# Mutating a nanobody against the ATP synthase epsilon subunit

The starting design was a 122-residue nanobody modelled against the epsilon subunit of ATP synthase F1 from Pseudomonadota. It lay across the target's β-strands, using all three CDR loops and part of its framework. All structures and outcomes here are computed predictions, plausible but untested by experiment.

Target: MKFTLLTPAQQLAETEATYVTVAGEAGDFGVLPGHMPLVSTLRPGGTVSVTDKDGKTETFTVSAGVAEVSPTSVVILAETATRA

Starting nanobody: DVQLVESGGGSVQAGGSLRLSCAASGRIDGPVLDAWFRQAPGKEREFVVAIDGGGVFTSYADSVKGRFTISVDNAKDTVYLQMNSLKPEDTAVYYCAAVVYNEEKDRNEPYWGLGTQVTVSS

This is the structural model for those sequences.
Amino acid sequence: MKFTLLTPAQQLAETEATYVTVAGEAGDFGVLPGHMPLVSTLRPGGTVSVTDKDGKTETFTVSAGVAEVSPTSVVILAETATRA
Amino acid sequence: DVQLVESGGGSVQAGGSLRLSCAASGRIDGPVLDAWFRQAPGKEREFVVAIDGGGVFTSYADSVKGRFTISVDNAKDTVYLQMNSLKPEDTAVYYCAAVVYNEEKDRNEPYWGLGTQVTVSS
């Protein structure tokens, strides 16, 4: 599934992911390919992690934002984000 | 190239209503995501609401649930934010944002508006 992390200043990440974790306001959740569609508000100061097809994991700390999930993609739009 | 322009901001007394519009320049076919953020003076920009490209799934910040409603008019490439029961705490610059898939580059691209001021007085 395609993972994209965007902020107003830059695109921080774009990769083919096998697993993504999201710190949503209602709680942390995991995303695998084929996940049902949803939109979730991000928990400010929470983390987003992405594991690529090689098993390498990157982690980001995000501020205010939103996650859009589809069966083939995860898009994170956040005001700010930093690599952990 | 896509540009987002907000309108509909202004001053209103507490308990009043405003409707913000976010018009895209050019035609956007199937945005991935449409969203509203806001930034009050001296505060960090915060999330308000988002809706997926299909118009089915939404997420609202707790502070606006039940008072604000996002909607989309794809025929006009315009996103709306209906703000009811406004409070002085809603005073902020409101920014629209969109994520659009760029077929030529095979990537998702973000677009942000310049913002519109909303002032709610008691």

Numbering runs sequentially along each chain, without an antibody scheme. In the middle, the nanobody's Leu33, Phe37, Val99 and Trp112 surrounded the target's Leu77, while Phe47 and Ala50 covered the target's Val66. On one side, CDR2 followed the target from Pro37 to Thr41; on the other, CDR3 reached its Lys2, Thr4, Leu6 and Glu14. The framework's Arg45 formed a salt bridge with the target's Glu79.

Each mutant was made from the running best, initially this design, and compared with it.

## Alanine 50 to methionine, arginine 107 to serine, proline 110 to methionine

Ala50 in CDR2 touched the target's Val66. In CDR3, Arg107 paired with the target's Glu14 and Pro110 rested on its Leu6. The mutant was a poorer predicted binder. Met50 added the target's Val39 and Met110 its Leu77, but Ser107 traded the salt bridge for a hydrogen bond. Several neighboring contacts shifted, suggesting that the longer side chains disturbed the fit.

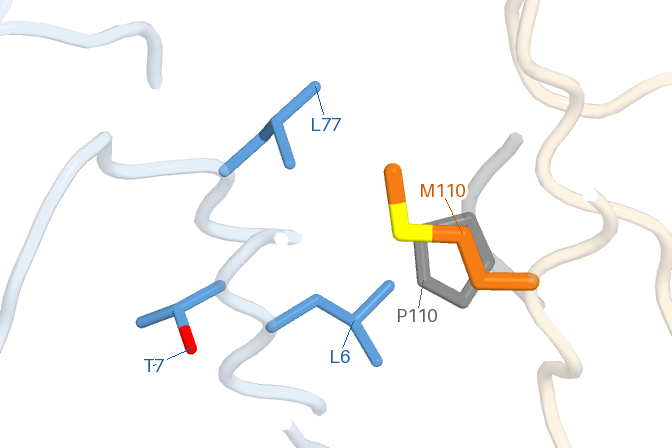
Proline 110 to methionine beside the target's Leu6, Thr7 and Leu77, with the old side chain gray, the new orange and target residues blue. Only one of the repeated predictions is pictured each time, with dashes for its possible hydrogen bonds; the discussion ignores those that don't recur across predictions.

## Serine 59 to glutamine, tyrosine 101 to glycine

Ser59 in CDR2 lay against the target's Val39 and Ser40 and hydrogen-bonded to Thr41, including its backbone. Tyr101 in CDR3 only grazed the target's Lys2. Together the mutations made a poorer predicted binder. Gln59 lost those hydrogen bonds and the Val39 contact, perhaps being too long to bond where serine had. Gly101, which made no lasting contact, may also have loosened its loop.

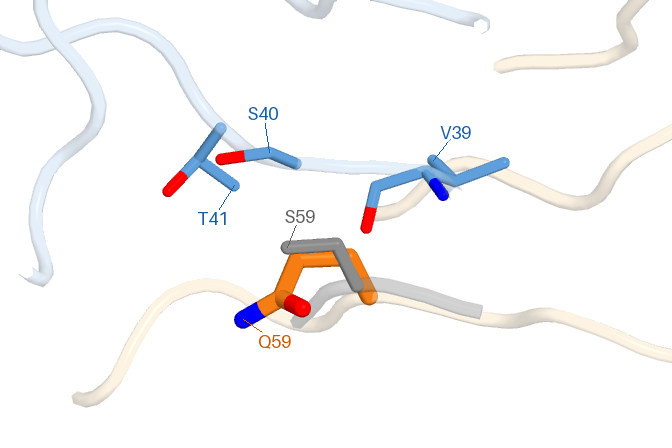
Serine 59 to glutamine, with the target's Val39, Ser40 and Thr41.

## Asparagine 108 to histidine

Asn108 in CDR3 sat against the target's Thr4 and hydrogen-bonded to it. Histidine gave a better predicted binder, which became the running best. His108 kept both interactions and also reached the target's Val75. Its ring probably helped by covering nonpolar surface while still supplying a hydrogen-bonding nitrogen. The nanobody's Asp52 also no longer sat close to the like charge of the target's Glu68.

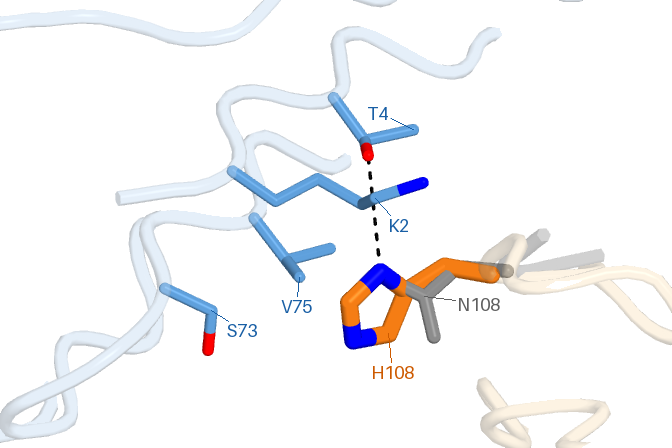
Asparagine 108 to histidine, with the target's Lys2, Thr4, Ser73 and Val75.

## Aspartate 52 to leucine, alanine 97 to methionine, arginine 107 to isoleucine

All three made only glancing contacts with the target: Asp52 in CDR2 with Val39, Ala97 in CDR3 with Leu77, and Arg107 with Lys2 and Glu14. This was a far poorer predicted binder. It could not be placed reliably on the target, so no contacts explain the result, though methionine may have crowded the center.

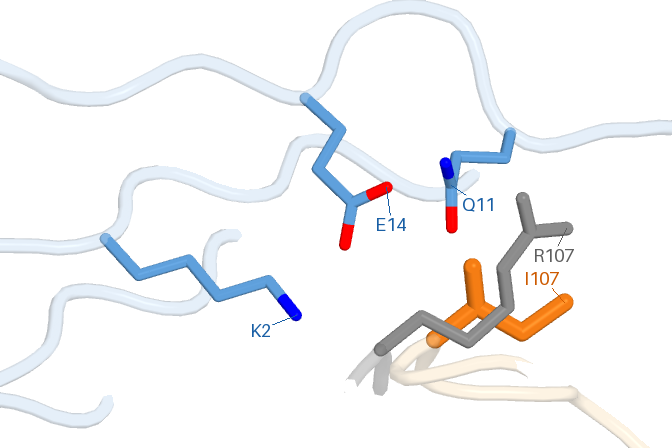
Arginine 107 to isoleucine, with the target's Lys2, Gln11 and Glu14.

## Phenylalanine 57 to asparagine, valine 100 to alanine

Phe57 in CDR2 covered the target's Pro37, Leu38 and Val39, while Val100 in CDR3 had no regular partner. The pair yielded a better predicted binder, and both mutations were carried forward. Asn57 gave up Pro37 but kept the other two. Meanwhile, the nanobody's Asp52 settled against Val39 and its Val32 against the target's Glu68. Smaller side chains may have let the loops sit closer, but neither mutation can be credited alone.

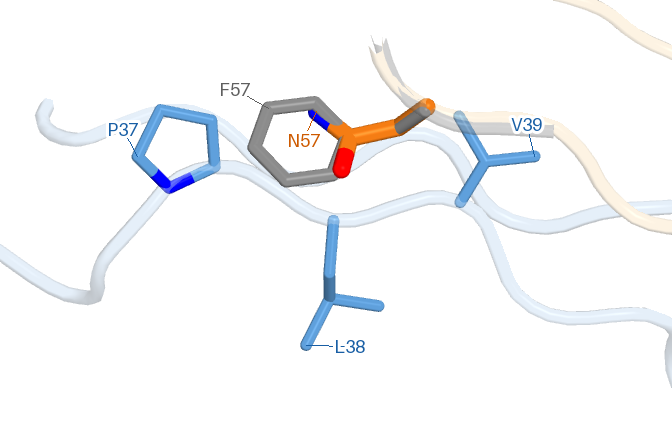
Phenylalanine 57 to asparagine, with the target's Pro37, Leu38 and Val39.

## Valine 32 to isoleucine

Val32 in CDR1 leaned on the target's Glu68. One extra methylene made a poorer predicted binder. Ile32 met the target's Val75 instead, and CDR3 lost Asp106's salt bridge and backbone hydrogen bond to Lys2, along with Arg107's bridge to Glu14. The larger residue may have nudged that loop aside.

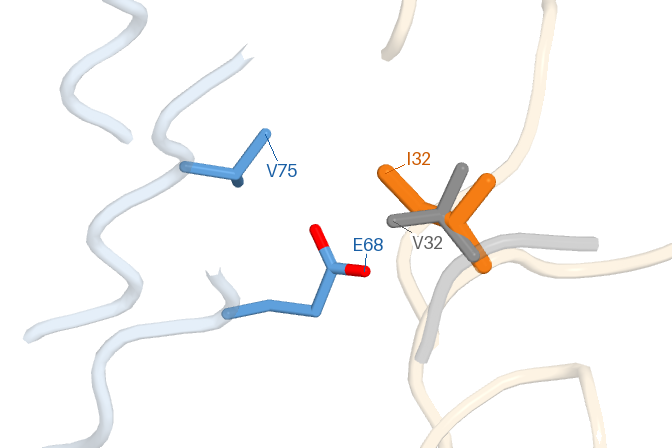
Valine 32 to isoleucine, with the target's Glu68 and Val75.

## Leucine 33 to isoleucine, serine 59 to leucine, arginine 107 to glutamine

Leu33 in CDR1 spanned the target's Val39, Glu68 and Leu77; Ser59 bonded to its Thr41, and Arg107 paired with its Glu14. The result was a much poorer predicted binder, with no dependable binding position. Removing a hydroxyl and a charge while reshaping a central side chain may have disrupted too many anchors at once.

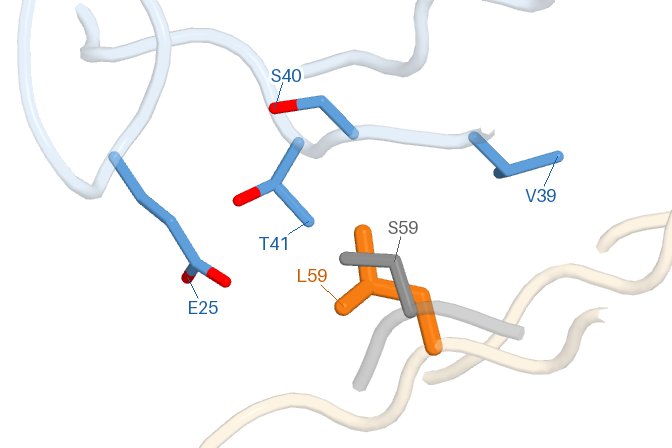
Serine 59 to leucine, with the target's Glu25, Val39, Ser40 and Thr41.

## Alanine 35 to phenylalanine, aspartate 52 to tyrosine, serine 59 to glutamine

Ala35 in CDR1 made no consistent contact, Asp52 touched the target's Val39, and Ser59 held its Thr41. This mutant was a far poorer predicted binder. Its placement was too uncertain to interpret, although three enlarged side chains could plausibly have kept the surfaces apart.

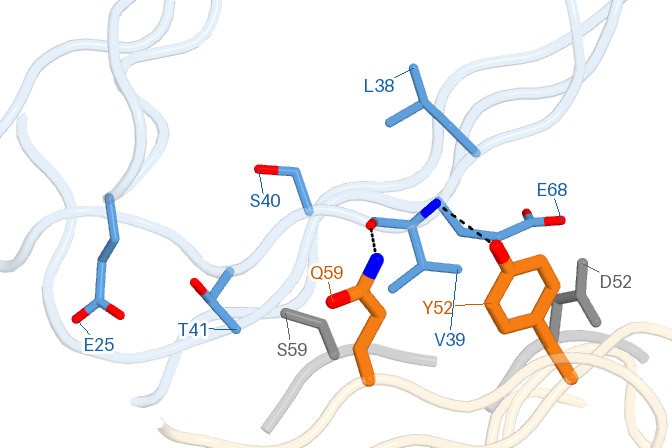
Serine 59 to glutamine and aspartate 52 to tyrosine, with the target's Glu25, Leu38, Val39, Ser40, Thr41 and Glu68.

## Isoleucine 28 to asparagine

Ile28 in CDR1 lay away from the target. Replacing it produced a poorer predicted binder. Asn28 made no contact either, but the nanobody's Val32 gained the target's Val75, Asp52 again approached Glu68, and CDR3 lost its bonds to Lys2 and Glu14. The resemblance to the Ile32 mutant suggests that CDR1 helps position CDR3.

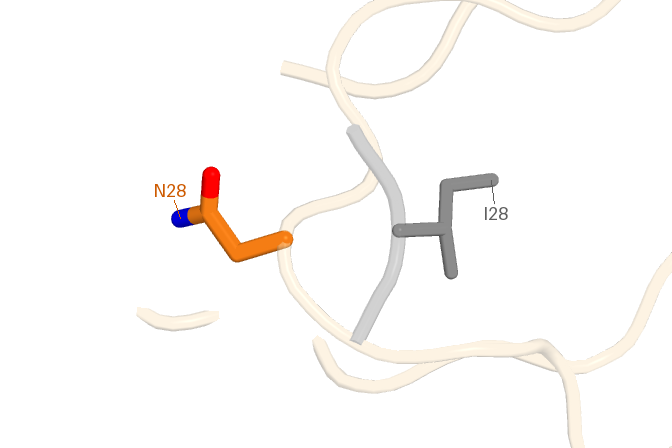
Isoleucine 28 to asparagine, with no target residue near enough to draw.

## Glycine 54 to serine, glutamate 103 to arginine, proline 110 to serine

Neither Gly54 in CDR2 nor Glu103 in CDR3 had a regular partner, while Pro110 rested on the target's Leu6. The mutant was a better predicted binder and took over as the running best. Ser110 kept Leu6, the other two stayed clear, and Arg107's salt bridge to the target's Glu14 disappeared. The contacts do not explain the gain; a freer CDR3 backbone or added positive charge near an acidic target might.

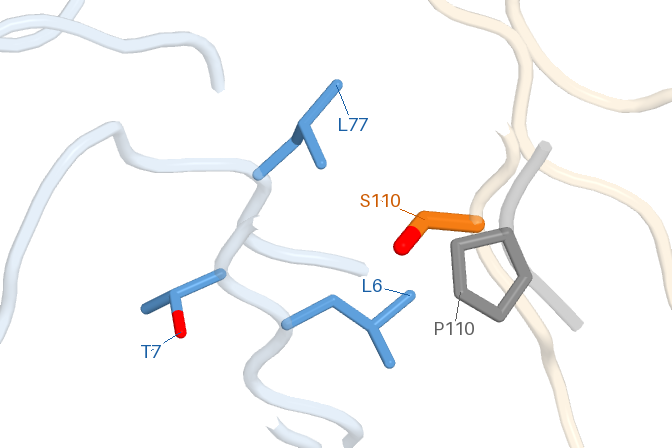
Proline 110 to serine, with the target's Leu6, Thr7 and Leu77.

## Valine 56 to serine

Val56 in CDR2 did not engage the target. With serine, the design was about as good a predicted binder, and the mutation was not kept. Ser56 also stayed clear, which probably explains the tolerance.

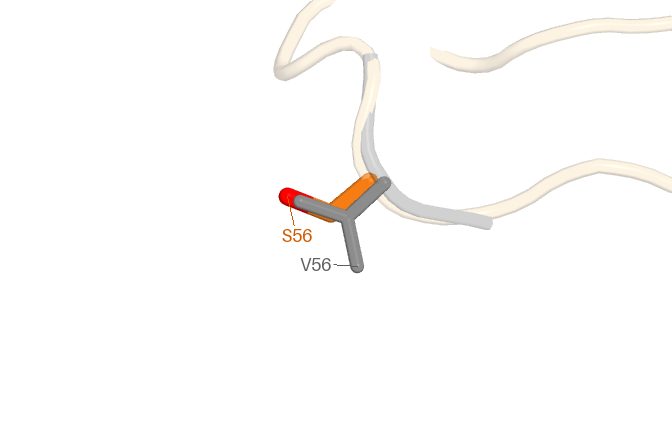
Valine 56 to serine, with no target residue within drawing range.

## Asparagine 57 to aspartate, glutamate 109 to lysine, serine 110 to proline

Asn57 touched the target's Leu38 and Val39. In CDR3, Glu109 brushed the target's Leu6 and Ser110 lay against it. A far poorer predicted binder resulted. Asp57 lost Leu38, Lys109 made no contact and Pro110 kept Leu6. Arg107 regained its salt bridge, but Asp52 left the target's Val39 and Val99 its Val75. A charge beside nonpolar residues may have been costly, though the other mutations could share the blame.

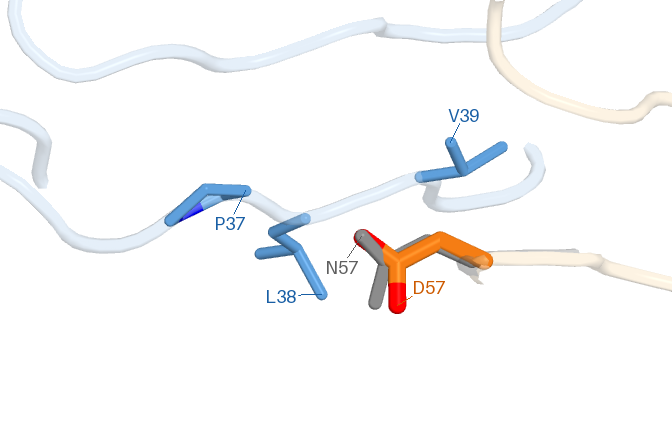
Asparagine 57 to aspartate, with the target's Pro37, Leu38 and Val39.

## Serine 110 to tyrosine

Ser110's partner was the target's Leu6. Tyrosine made the design a poorer predicted binder. Tyr110 added contacts with the target's Pro8 and Gln10 and hydrogen bonds to the backbone of Thr7 and Gln11, yet the nanobody's Val99 lost Val75. The ring may have gained these peripheral contacts by lifting CDR3 from the hydrophobic center.

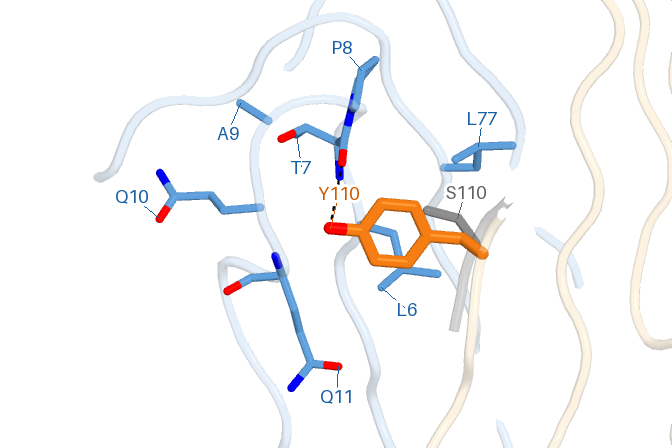
Serine 110 to tyrosine, with the target's Leu6 through Gln11 and Leu77.

## Aspartate 106 to glutamate

Asp106 in CDR3 held the target's Lys2 through a salt bridge and a backbone hydrogen bond. The mutant was neither a better nor a poorer predicted binder, and Asp106 stayed. Glu106 kept only the backbone bond, and His108 lost its hydrogen bond to the target's Thr4. Both lost interactions apparently contributed little here.

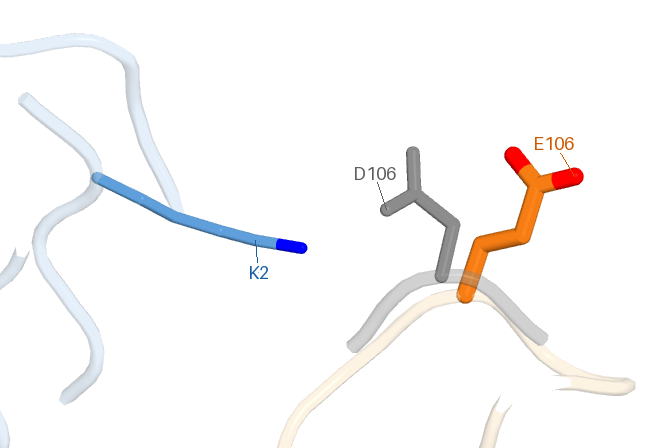
Aspartate 106 to glutamate, with the target's Lys2.

## Proline 31 to leucine, glutamate 109 to tyrosine

Pro31 in CDR1 had no stable partner, and Glu109 skimmed the target's Leu6. The mutant was a comparable predicted binder and was not carried forward. Neither new residue engaged the target further. Arg107 recovered the target's Glu14 while Val99 lost its Val75, changes that may have offset each other.

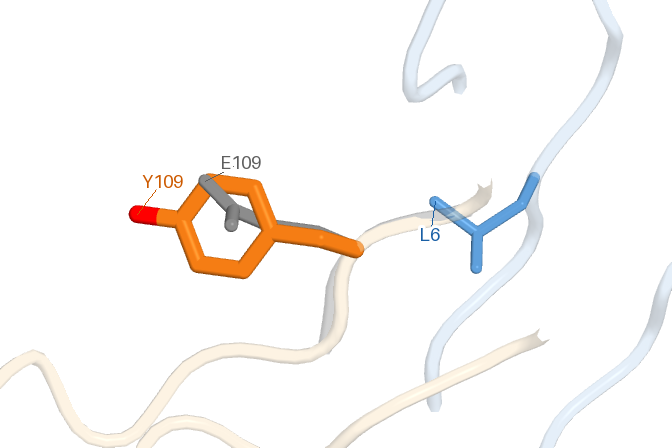
Glutamate 109 to tyrosine, with the target's Leu6.

## Aspartate 106 to leucine, serine 110 to glycine

Asp106 bonded to the target's Lys2, and Ser110 touched its Leu6. Predicted binding was essentially unchanged, so the running best stood. Leu106 preserved the backbone hydrogen bond, again suggesting that the salt bridge was dispensable. Gly110 nearly lost Leu6, perhaps compensated by Trp112 reaching the target's Thr7 and Arg107 pairing with its Glu14.

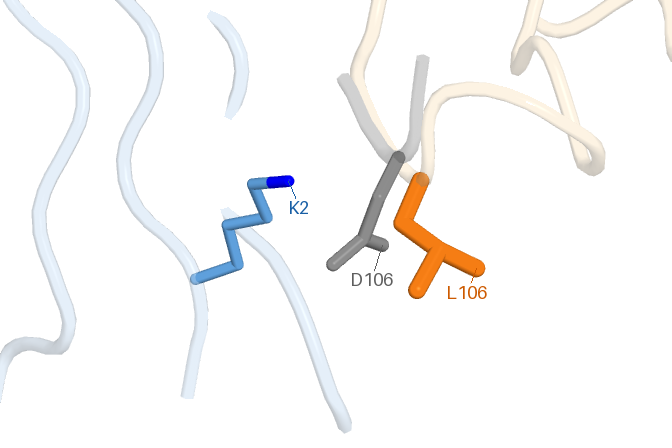
Aspartate 106 to leucine, with the target's Lys2.

## Alanine 50 to methionine, serine 59 to aspartate, arginine 107 to glutamine

Ala50 touched the target's Val66, and Arg107 grazed its Lys2, Gln11 and Glu14. Ser59 lay against the target's Val39 and Ser40, bonding to Thr41 and now also Glu25. The combination was a much poorer predicted binder. Met50 added Val39 and Gln107 bonded to Glu14, but Asp59 kept only a hydrogen bond to Thr41. The nanobody's Leu33 shifted from Glu68 and Leu77 to Val66. Methionine probably crowded the center, while aspartate put like charge near Glu25.

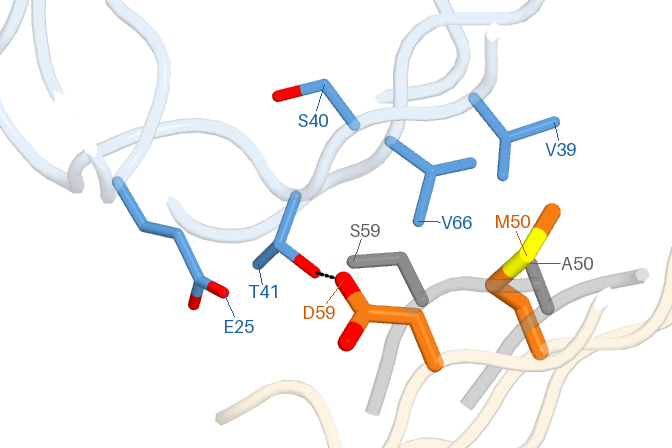
Serine 59 to aspartate and alanine 50 to methionine, with the target's Glu25, Val39, Ser40, Thr41 and Val66.

## Alanine 50 to serine, asparagine 57 to serine

Ala50 rested on the target's Val66, and Asn57 on its Leu38 and Val39. The two serines gave a far poorer predicted binder. Ser50 still touched Val66, but Ser57 lost Leu38 and Ser59 lost its contact with the target's Ser40. A hydroxyl against valine and a shorter reach at 57 may both have hurt.

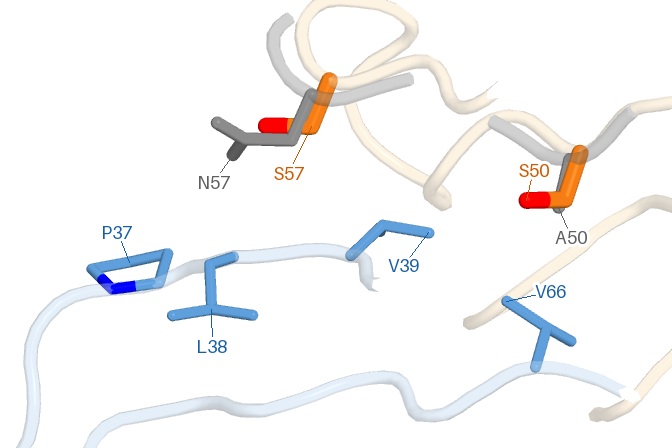
Asparagine 57 to serine and alanine 50 to serine, with the target's Pro37, Leu38, Val39 and Val66.

## The final design and what the target favors

The overall best carried six mutations: glycine 54 to serine, phenylalanine 57 to asparagine, valine 100 to alanine, glutamate 103 to arginine, asparagine 108 to histidine and proline 110 to serine. It was a far better predicted binder than the start, with a confidently modelled interface.

Final nanobody: DVQLVESGGGSVQAGGSLRLSCAASGRIDGPVLDAWFRQAPGKEREFVVAIDGSGVNTSYADSVKGRFTISVDNAKDTVYLQMNSLKPEDTAVYYCAAVAYNREKDRHESYWGLGTQVTVSS

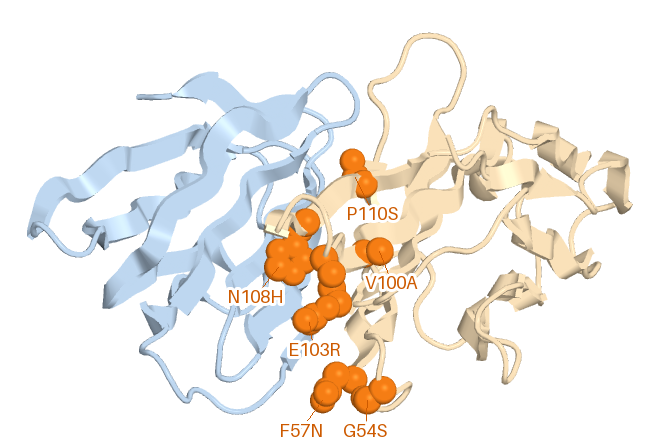
The final complex, with the target pale blue, the nanobody pale orange and side chains that differ from the start as orange spheres.

The predictions favor a snug hydrophobic center, with the nanobody's Leu33, Phe37, Phe47, Ala50, Val99 and Trp112 covering the target's Leu6, Val66, Val75 and Leu77. At its edges they favor a small hydroxyl at 59 for the target's Thr41 and Glu25, and a neutral residue at 57 long enough to reach its Leu38. Every replacement of Ala50 or Ser59 fared poorly, though always alongside other mutations.

In CDR3, the clearest preference is histidine at 108, spanning the target's Thr4 and Val75. Position 110 suits a small residue, and 106 seems to matter more for its backbone than its charge. Arg45's salt bridge to the target's Glu79 remained, but was never tested by mutation. The predictions argue against extra bulk at 32 or 110, against making Ile28 polar, and against adding peripheral contacts at the expense of the central fit.